The target is a tail assembly chaperone from Enterobacterales. The site on it spans helices, strands and a short loop, and the design set against it is a 69-residue helical minibinder. All structures and binding outcomes described here come from computation, and none has been measured.

Target sequence: MNNYVWSALHVSFFPKAMLQDYESAGWNLSDAIDVVDSLFQTYRAMPPDGKMLGVVDGMPAWIDKPPVPNSVLLSDELARLASEYKNDRAQLNDAYVAAMVSDGPSEQTKQQAVRDQITQRKAQYTADIAAAKLQYPV

Starting binder sequence: SLRRHQARLALAIEQRFGLGSFMFLIPLYERFADDPPRRMAVLRTLEREFDRGASARRLREIAARAVAQ

The predicted pose of the binder on its target:
Amino acid sequence: MNNYVWSALHVSFFPKAMLQDYESAGWNLSDAIDVVDSLFQTYRAMPPDGKMLGVVDGMPAWIDKPPVPNSVLLSDELARLASEYKNDRAQLNDAYVAAMVSDGPSEQTKQQAVRDQITQRKAQYTADIAAAKLQYPV
Amino acid sequence: SLRRHQARLALAIEQRFGLGSFMFLIPLYERFADDPPRRMAVLRTLEREFDRGASARRLREIAARAVAQ
């Protein structure tokens, strides 16, 4: 049974019954070829670990995933650092509020200790950003 | 038409998320071949989430849940 077509241009299968609909919506399927349904079932499955759907000699194939670019690795690391800073800063902000409402003779000392912790944490965050940029140069 | 609407959403998904990323929509065509109102409702939900910036994983989850019903 041939219920699907394969387009190497799009690295995709399309239901043969919907070809006109895809073309009317602006898809270029001039390279599409009829394929047996078993080929579609093979490559619609979840890729093997470390593989992705690709094209070899105009046909579907499992190919190695490309290396992740440094720009993506850096972006992910900066997002992780920002999330960690946000969480740590929230805890320090809570500690500052607790020191402020303690209303005791050591109130100013407790507030200053938390301000110092905030300053140190901000400096660490700045250093972490710089280190990430050195690890993943773009 | 409903099928053309699905093909347009598929194009938008491929443009945002890359080659082959739209193929998770194919099971909707198969599952709801005889239930166009339900297929349209799922497509409208997907389109709304797409317009709100949903990830490809989120869109796939919505479609898979609908197909499983």
């Amino acid at each position: 049974m041939n219920n699907y077509v394969w387009s190497a241009l799009h690295v995709s299968f399309f239901p043969k019954a919907m070809l006109q609909d895809y073309e009317s919506a602006g898809w270029n399927l001039s390279d599409a070829i009829d394929v047996v349904d078993s080929l579609f079932q093979t490559y619609r499955a979840m890729p093997p670990d470390g593989k992705m759907l690709g094209v070899v000699d105009g046909m579907p194939a499992w190919i190695d995933k490309p290396p992740v670019p440094n720009s993506v690795l850096l972006s992910d690391e900066l997002a992780r650092l920002a999330s960690e800073y946000k969480n740590d800063r929230a805890q320090l902000n809570d500690a500052y509020v607790a020191a402020m409402v303690s209303d005791g003779p050591s109130e100013q000392t407790k507030q200053q200790a938390v301000r110092d912790q905030i300053t140190q944490r901000k400096a660490q965050y700045t250093a972490d950003i710089a280190a990430a940029k050195l690890q993943y140069p773009v | 038409s409903l099928r053309r609407h699905q093909a347009r959403l598929a194009l938008a998904i491929e443009q945002r998320f890359g080659l082959g990323s739209f193929m998770f929509l194919i099971p909707l065509y198969e599952r709801f071949a005889d239930d166009p109102p339900r297929r349209m409702a799922v497509l409208r939900t997907l389109e709304r989430e797409f317009d709100r910036g949903a990830s490809a994983r989120r869109l796939r989850e919505i479609a898979a849940r609908a197909v499983a019903q």

The binder's first helix lies along the target from Ala17 to Trp27 and reaches His10. The loop that follows passes target His10 and Val11. The second helix then runs across target Ser12 to Pro15 and out to Tyr4, Phe40, Arg44 and Leu53. Each variant is built on the current lead and compared with it, beginning with the starting design.

## Variant 1: L28V

With L28V, the design is far more likely to bind by the model, and it becomes the current lead. Position 28 is in the binder's second helix, and neither leucine nor the smaller valine makes a lasting contact with the target. The effect may arise in the binder's own packing, but the contacts do not explain it.

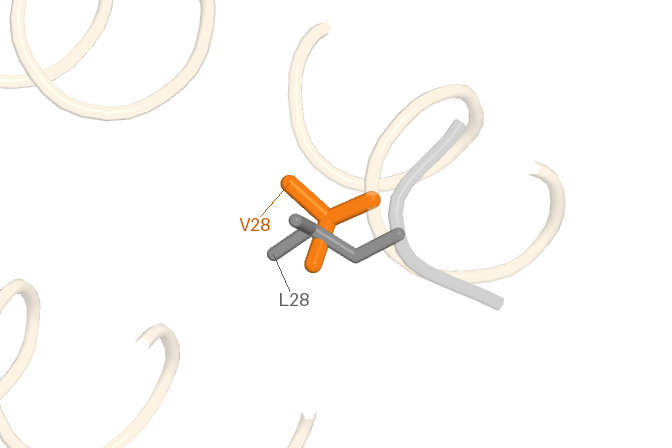
L28V, with the old side chain in gray and the new one in orange; target residues, blue in close-ups, are too distant to appear here. Throughout, dashed lines are the polar contacts of just the one model drawn; the discussion ignores those that don't recur across predictions.

## Variant 2: E14L

E14L, in the first helix, makes binding much less likely in the model. Binder Glu14 hydrogen-bonds to target His10 and rests against both His10 and Trp27. Leucine keeps only the Trp27 contact, and its side chain cannot form a hydrogen bond. Losing the hold on the histidine is the probable cost, and Glu14 stays.

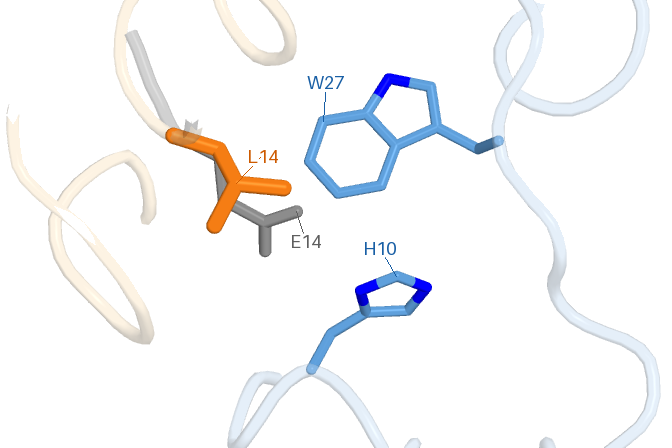
E14L beside target His10 and Trp27.

## Variant 3: L2P and A33E

This variant combines L2P, at the start of the first helix, with A33E, in a loop. The model finds it more likely to bind, so both changes carry forward. Neither position has a steady target contact before or after. Elsewhere, binder Arg3 gains a hydrogen bond to the backbone of target Ala17, while binder Ile26 loses contact with target Pro15. That suggests a small shift in how the binder sits, though it cannot be assigned to either change alone.

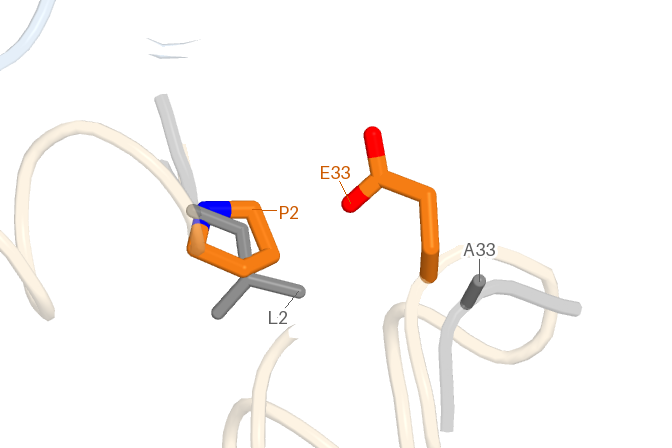
L2P and A33E, with no target residue near enough to draw.

## Variant 4: A7M

The A7M variant is far less likely to bind, by the model. Binder Ala7, in the first helix, lies against target Tyr22, and its backbone hydrogen-bonds to target Trp27. With methionine, the binder can no longer be placed reliably on the target. The helix presumably approaches too closely here to admit a long side chain.

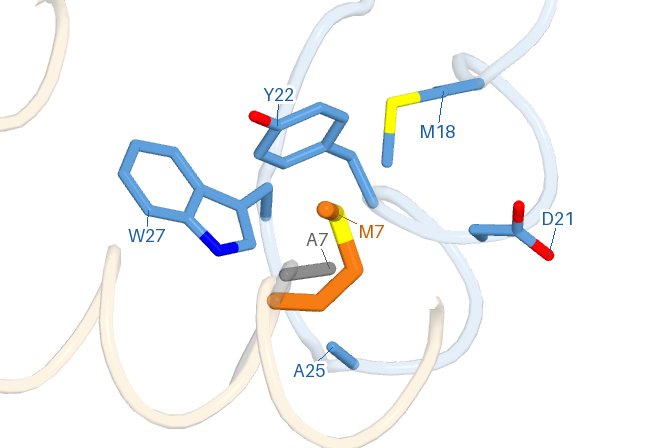
A7M among target Met18, Asp21, Tyr22, Ala25 and Trp27.

## Variant 5: L11F and F22R

Together, L11F in the first helix and F22R in the second lower the predicted likelihood of binding, and neither is kept. Binder Phe11 leans on target Trp27, as the leucine does. Binder Phe22 touches target Ser12, Phe14 and Trp27; arginine gives up Ser12 but adds a hydrogen bond to the backbone of target Phe13. Binder Glu14 also stops packing against target His10. Extra bulk at 11 or a partly buried charge at 22 could be responsible, and this variant cannot separate them.

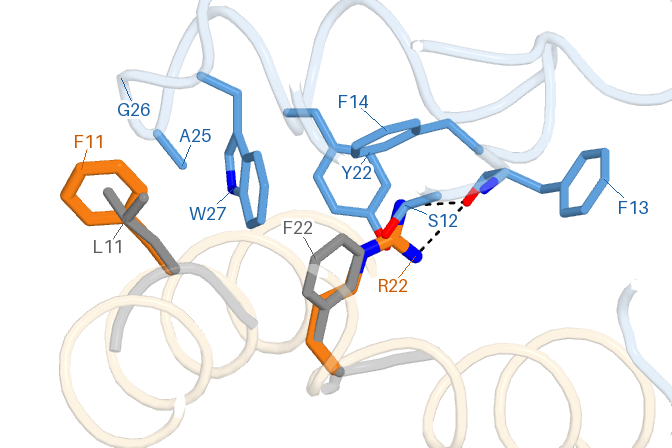
L11F and F22R, with target residues including Ser12, Phe13, Phe14 and Trp27.

## Variant 6: R4H

R4H leaves the design about as likely to bind, by the model, so the current lead stands. Binder Arg4, early in the first helix, touches target Ser24, and histidine touches both Ser24 and Ala25. The added contact, at the edge of the site, appears to be worth little.

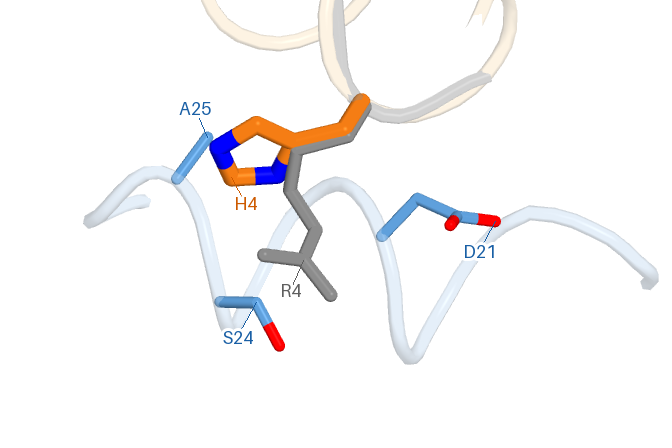
R4H near target Asp21, Ser24 and Ala25.

## Variant 7: A7F

With A7F, predicted binding becomes far less likely. The alanine's fit against target Tyr22 and its backbone hydrogen bond to target Trp27 give way to a complex with no dependable arrangement. As with methionine, crowding is the likely reason, since a phenyl ring needs much more room than a methyl group.

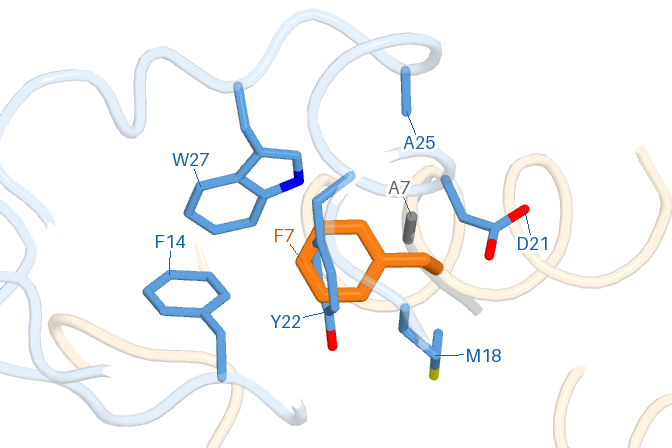
A7F laid onto the current lead's pose, with target residues including Asp21, Tyr22 and Trp27.

## Variant 8: E30Q

The model rates E30Q, in the second helix, much less likely to bind. Binder Glu30 hydrogen-bonds to target Tyr4 and forms a salt bridge with target Arg44. Glutamine is nearly the same shape and hydrogen-bonds to both, but it is neutral. Binder Arg4 also loses touch with target Ser24. Because both polar partners remain engaged, the result points to the negative charge as the thing that matters opposite Arg44.

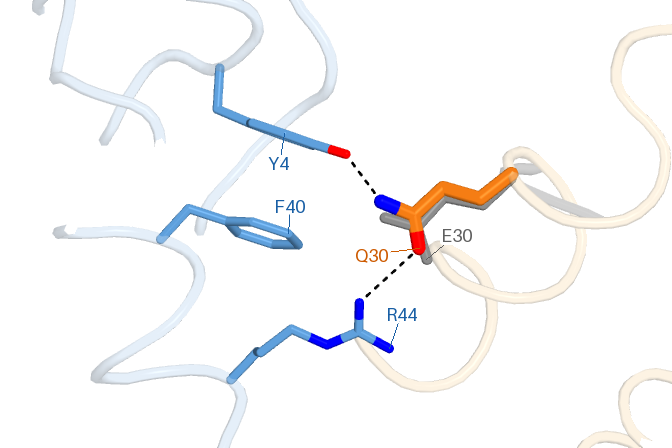
E30Q with target Tyr4, Phe40 and Arg44.

## Variant 9: R4K

R4K makes no real difference to the modelled likelihood of binding, and it is not carried forward. Lysine preserves the positive charge but exchanges the arginine's contact with target Ser24 for a glancing one with target Asp21. The Ser24 contact therefore looks dispensable.

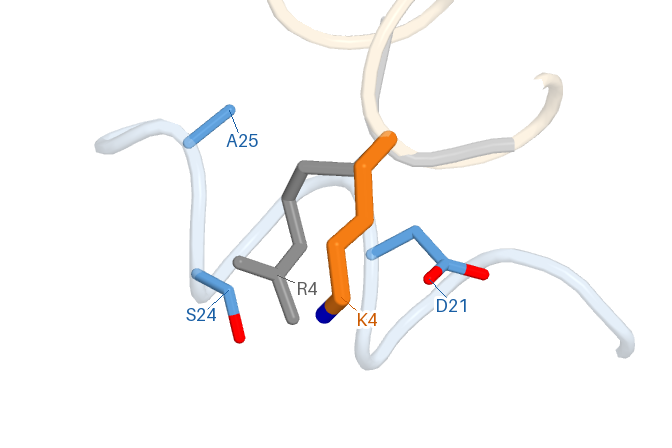
R4K alongside target Asp21, Ser24 and Ala25.

## Variant 10: A7E

A design carrying A7E is far less likely to bind, according to the model. Where alanine sits closely against target Tyr22 and Trp27, glutamate yields no trustworthy placement of the binder. Repulsion from target Asp21 may contribute. However, two uncharged replacements fare similarly, so size is the simplest explanation for all three.

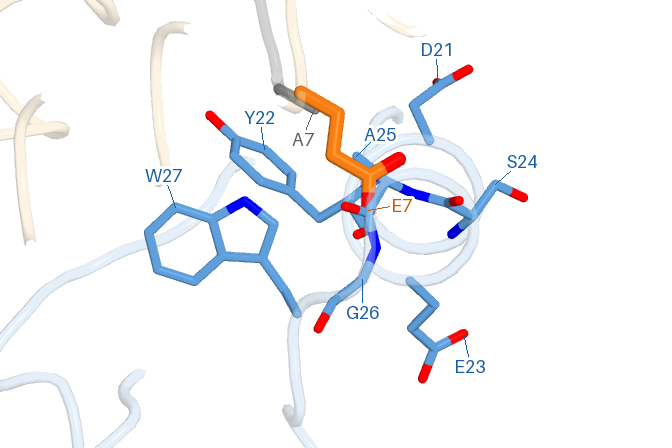
A7E superimposed on the current lead's pose, with target residues Asp21 through Trp27.

## Variant 11: E14Y

E14Y leaves the design less likely to bind in the model, so the glutamate is retained. Tyrosine reproduces its contacts, hydrogen-bonding to target His10 and lying against His10 and Trp27, so these do not account for the drop. The loss is milder than with leucine, which fits a useful hydrogen bond. Glutamate's charge or slimmer shape may supply the remaining advantage.

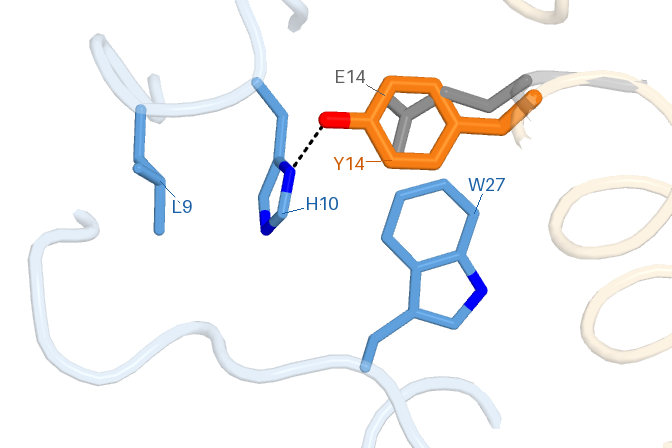
E14Y with target Leu9, His10 and Trp27.

## Variant 12: G20S

After G20S, in the loop between the first two helices, the computed likelihood of binding is about the same, and the current lead keeps its glycine. Binder Gly20 makes a backbone-to-backbone hydrogen bond with target His10. Serine bonds instead to the backbone of target Val11, and binder Glu14 no longer packs against His10. One polar link plausibly compensates for the other.

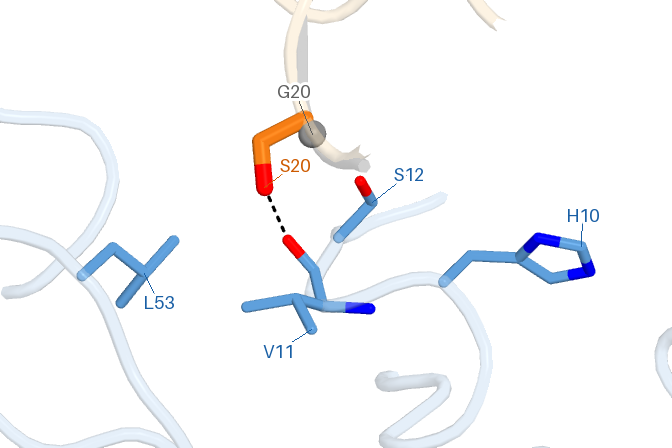
G20S next to target His10, Val11, Ser12 and Leu53.

## Variant 13: G20F

G20F, at the same position, is much less likely to bind by the model. The ring finds hydrophobic partners in target Val11 and Leu53, but the backbone hydrogen bond to target His10 disappears. Binder Leu19 also loses its contact with Val11, and binder Glu14 its packing against His10. The large side chain seems to displace the loop and, unlike serine, offers no replacement hydrogen bond.

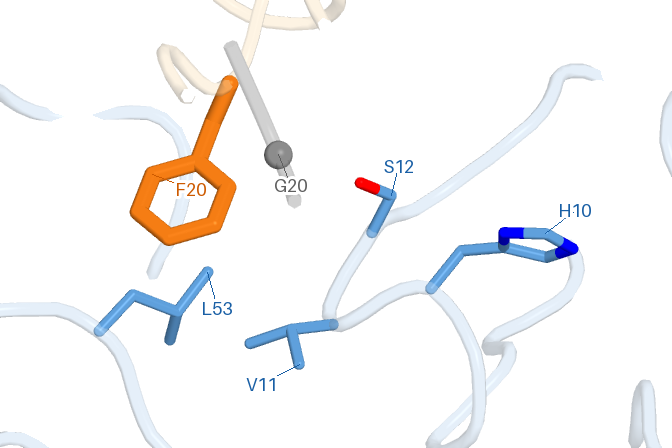
G20F with target His10, Val11, Ser12 and Leu53.

## Variant 14: R4A

The R4A variant is predicted to be about as likely to bind as the current lead, which stays in place. Alanine lacks the arginine's contact with target Ser24 and only grazes target Asp21. With histidine, lysine and alanine all tolerated, this side chain probably contributes little to the interface.

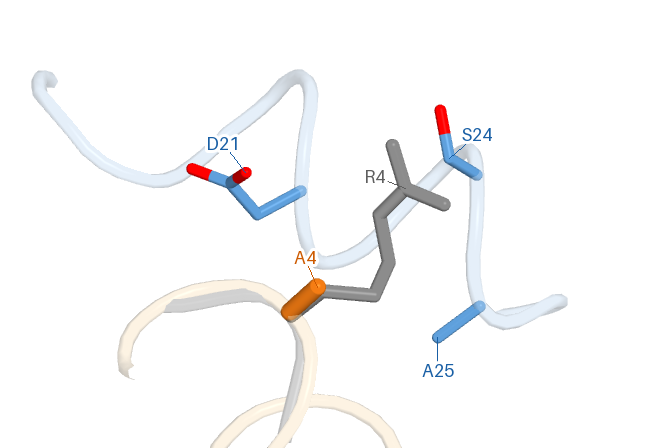
R4A beside target Asp21, Ser24 and Ala25.

## Variant 15: F22P

F22P makes the design more likely to bind, by the model, and joins the current lead. Binder Phe22 reaches target Ser12, Phe14 and Trp27, whereas proline touches only Trp27. Meanwhile, binder Leu11 gains a contact with target Gly26. Position 22 is near the start of the second helix, where proline's restricted backbone is often well accommodated. It may steady that turn, or its compactness may let the first helix settle closer to the target.

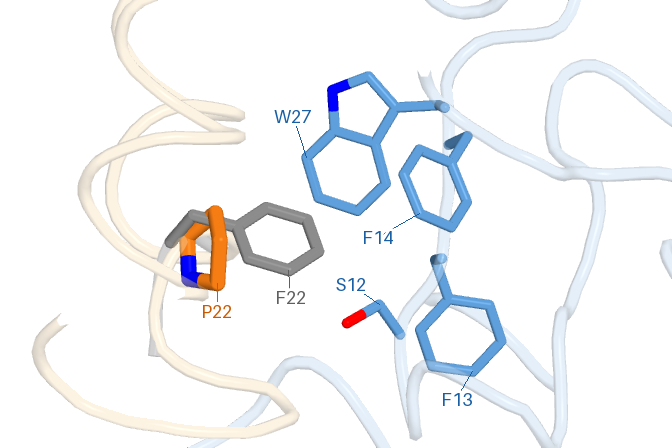
F22P with target Ser12, Phe13, Phe14 and Trp27.

## Variant 16: A10F

With A10F, in the first helix, the modelled likelihood of binding falls steeply. Binder Ala10 touches only target Trp27, while phenylalanine also reaches target Ser12, Phe14 and Tyr22. Binder Arg3 even gains a salt bridge to target Asp21. However, binder Arg4, Leu11 and Pro22 lose their contacts with target Ser24, Gly26 and Trp27, respectively. The ring appears to act as a wedge, making its own contacts at the expense of the surrounding fit, and Ala10 stays.

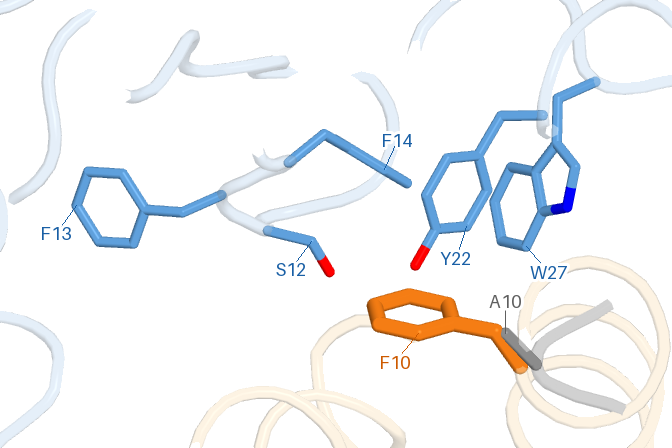
A10F among target Ser12, Phe13, Phe14, Tyr22 and Trp27.

## Variant 17: R8L and I26M

Pairing R8L in the first helix with I26M in the second gives a design far less likely to bind in the model, and neither change is kept. Binder Arg8 only brushes target Ala25, while binder Ile26 sits against target Phe13 and Phe40. The variant's position on the target is too uncertain to reveal new contacts. Flexible methionine might fit that aromatic patch less well than branched isoleucine, but replacing the arginine could also be the cause.

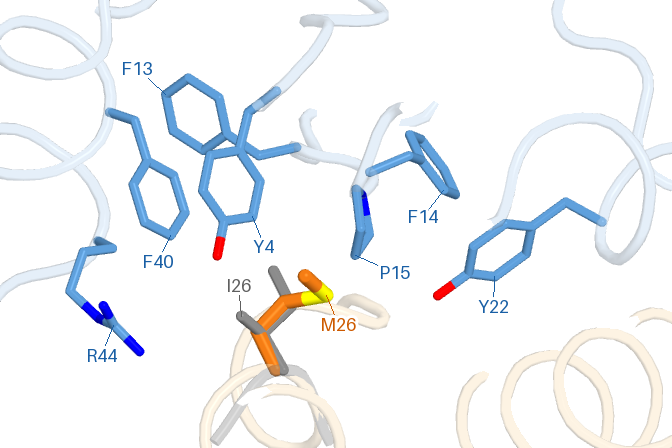
I26M overlaid on the current lead's pose, with target residues including Phe13, Pro15 and Phe40.

## The resulting design

The best design of the series is variant 15, which carries L2P, F22P, L28V and A33E. By the model it is far more likely to bind than the starting design, and its interface is predicted with confidence. Of the changed residues, only Pro22 steadily touches the target.

Final binder sequence: SPRRHQARLALAIEQRFGLGSPMFLIPVYERFEDDPPRRMAVLRTLEREFDRGASARRLREIAARAVAQ

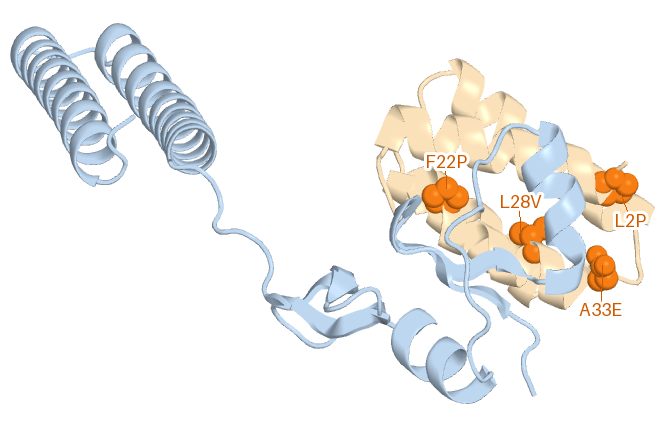
The whole final complex, with the target in pale blue, the binder in pale orange, and the side chains changed by L2P, F22P, L28V and A33E as orange spheres.

## What this target wants

The predictions favor a binder that fits closely around target Trp27, using Ala7, Ala10, Leu11, Glu14 and Pro22. Positions 7 and 10 do best small, and proline is preferred to phenylalanine at 22. Glutamate is the favored residue at two polar anchors: binder position 14, facing target His10, and position 30, facing target Tyr4 and Arg44. Loop position 20 suits glycine or serine, each able to hydrogen-bond to the target backbone.

The modelled interface also includes binder Arg3, Gln6 and Tyr29 around target Met18, Leu19 on target His10 and Val11, Met23 on target Phe13 and Leu53, and Ile26 on target Phe13 and Phe40. None of these is varied alone, so their preferences remain open. Binder position 4 is permissive, while away from the interface the predictions favor Val28 and the pair of Pro2 and Glu33.

They argue against bulk at binder positions 7, 10 and 20, a purely hydrophobic side chain at 14, and removing the charge at 30. On this target, the extra contacts of a large side chain are not predicted to make up for disturbing the close fit around it.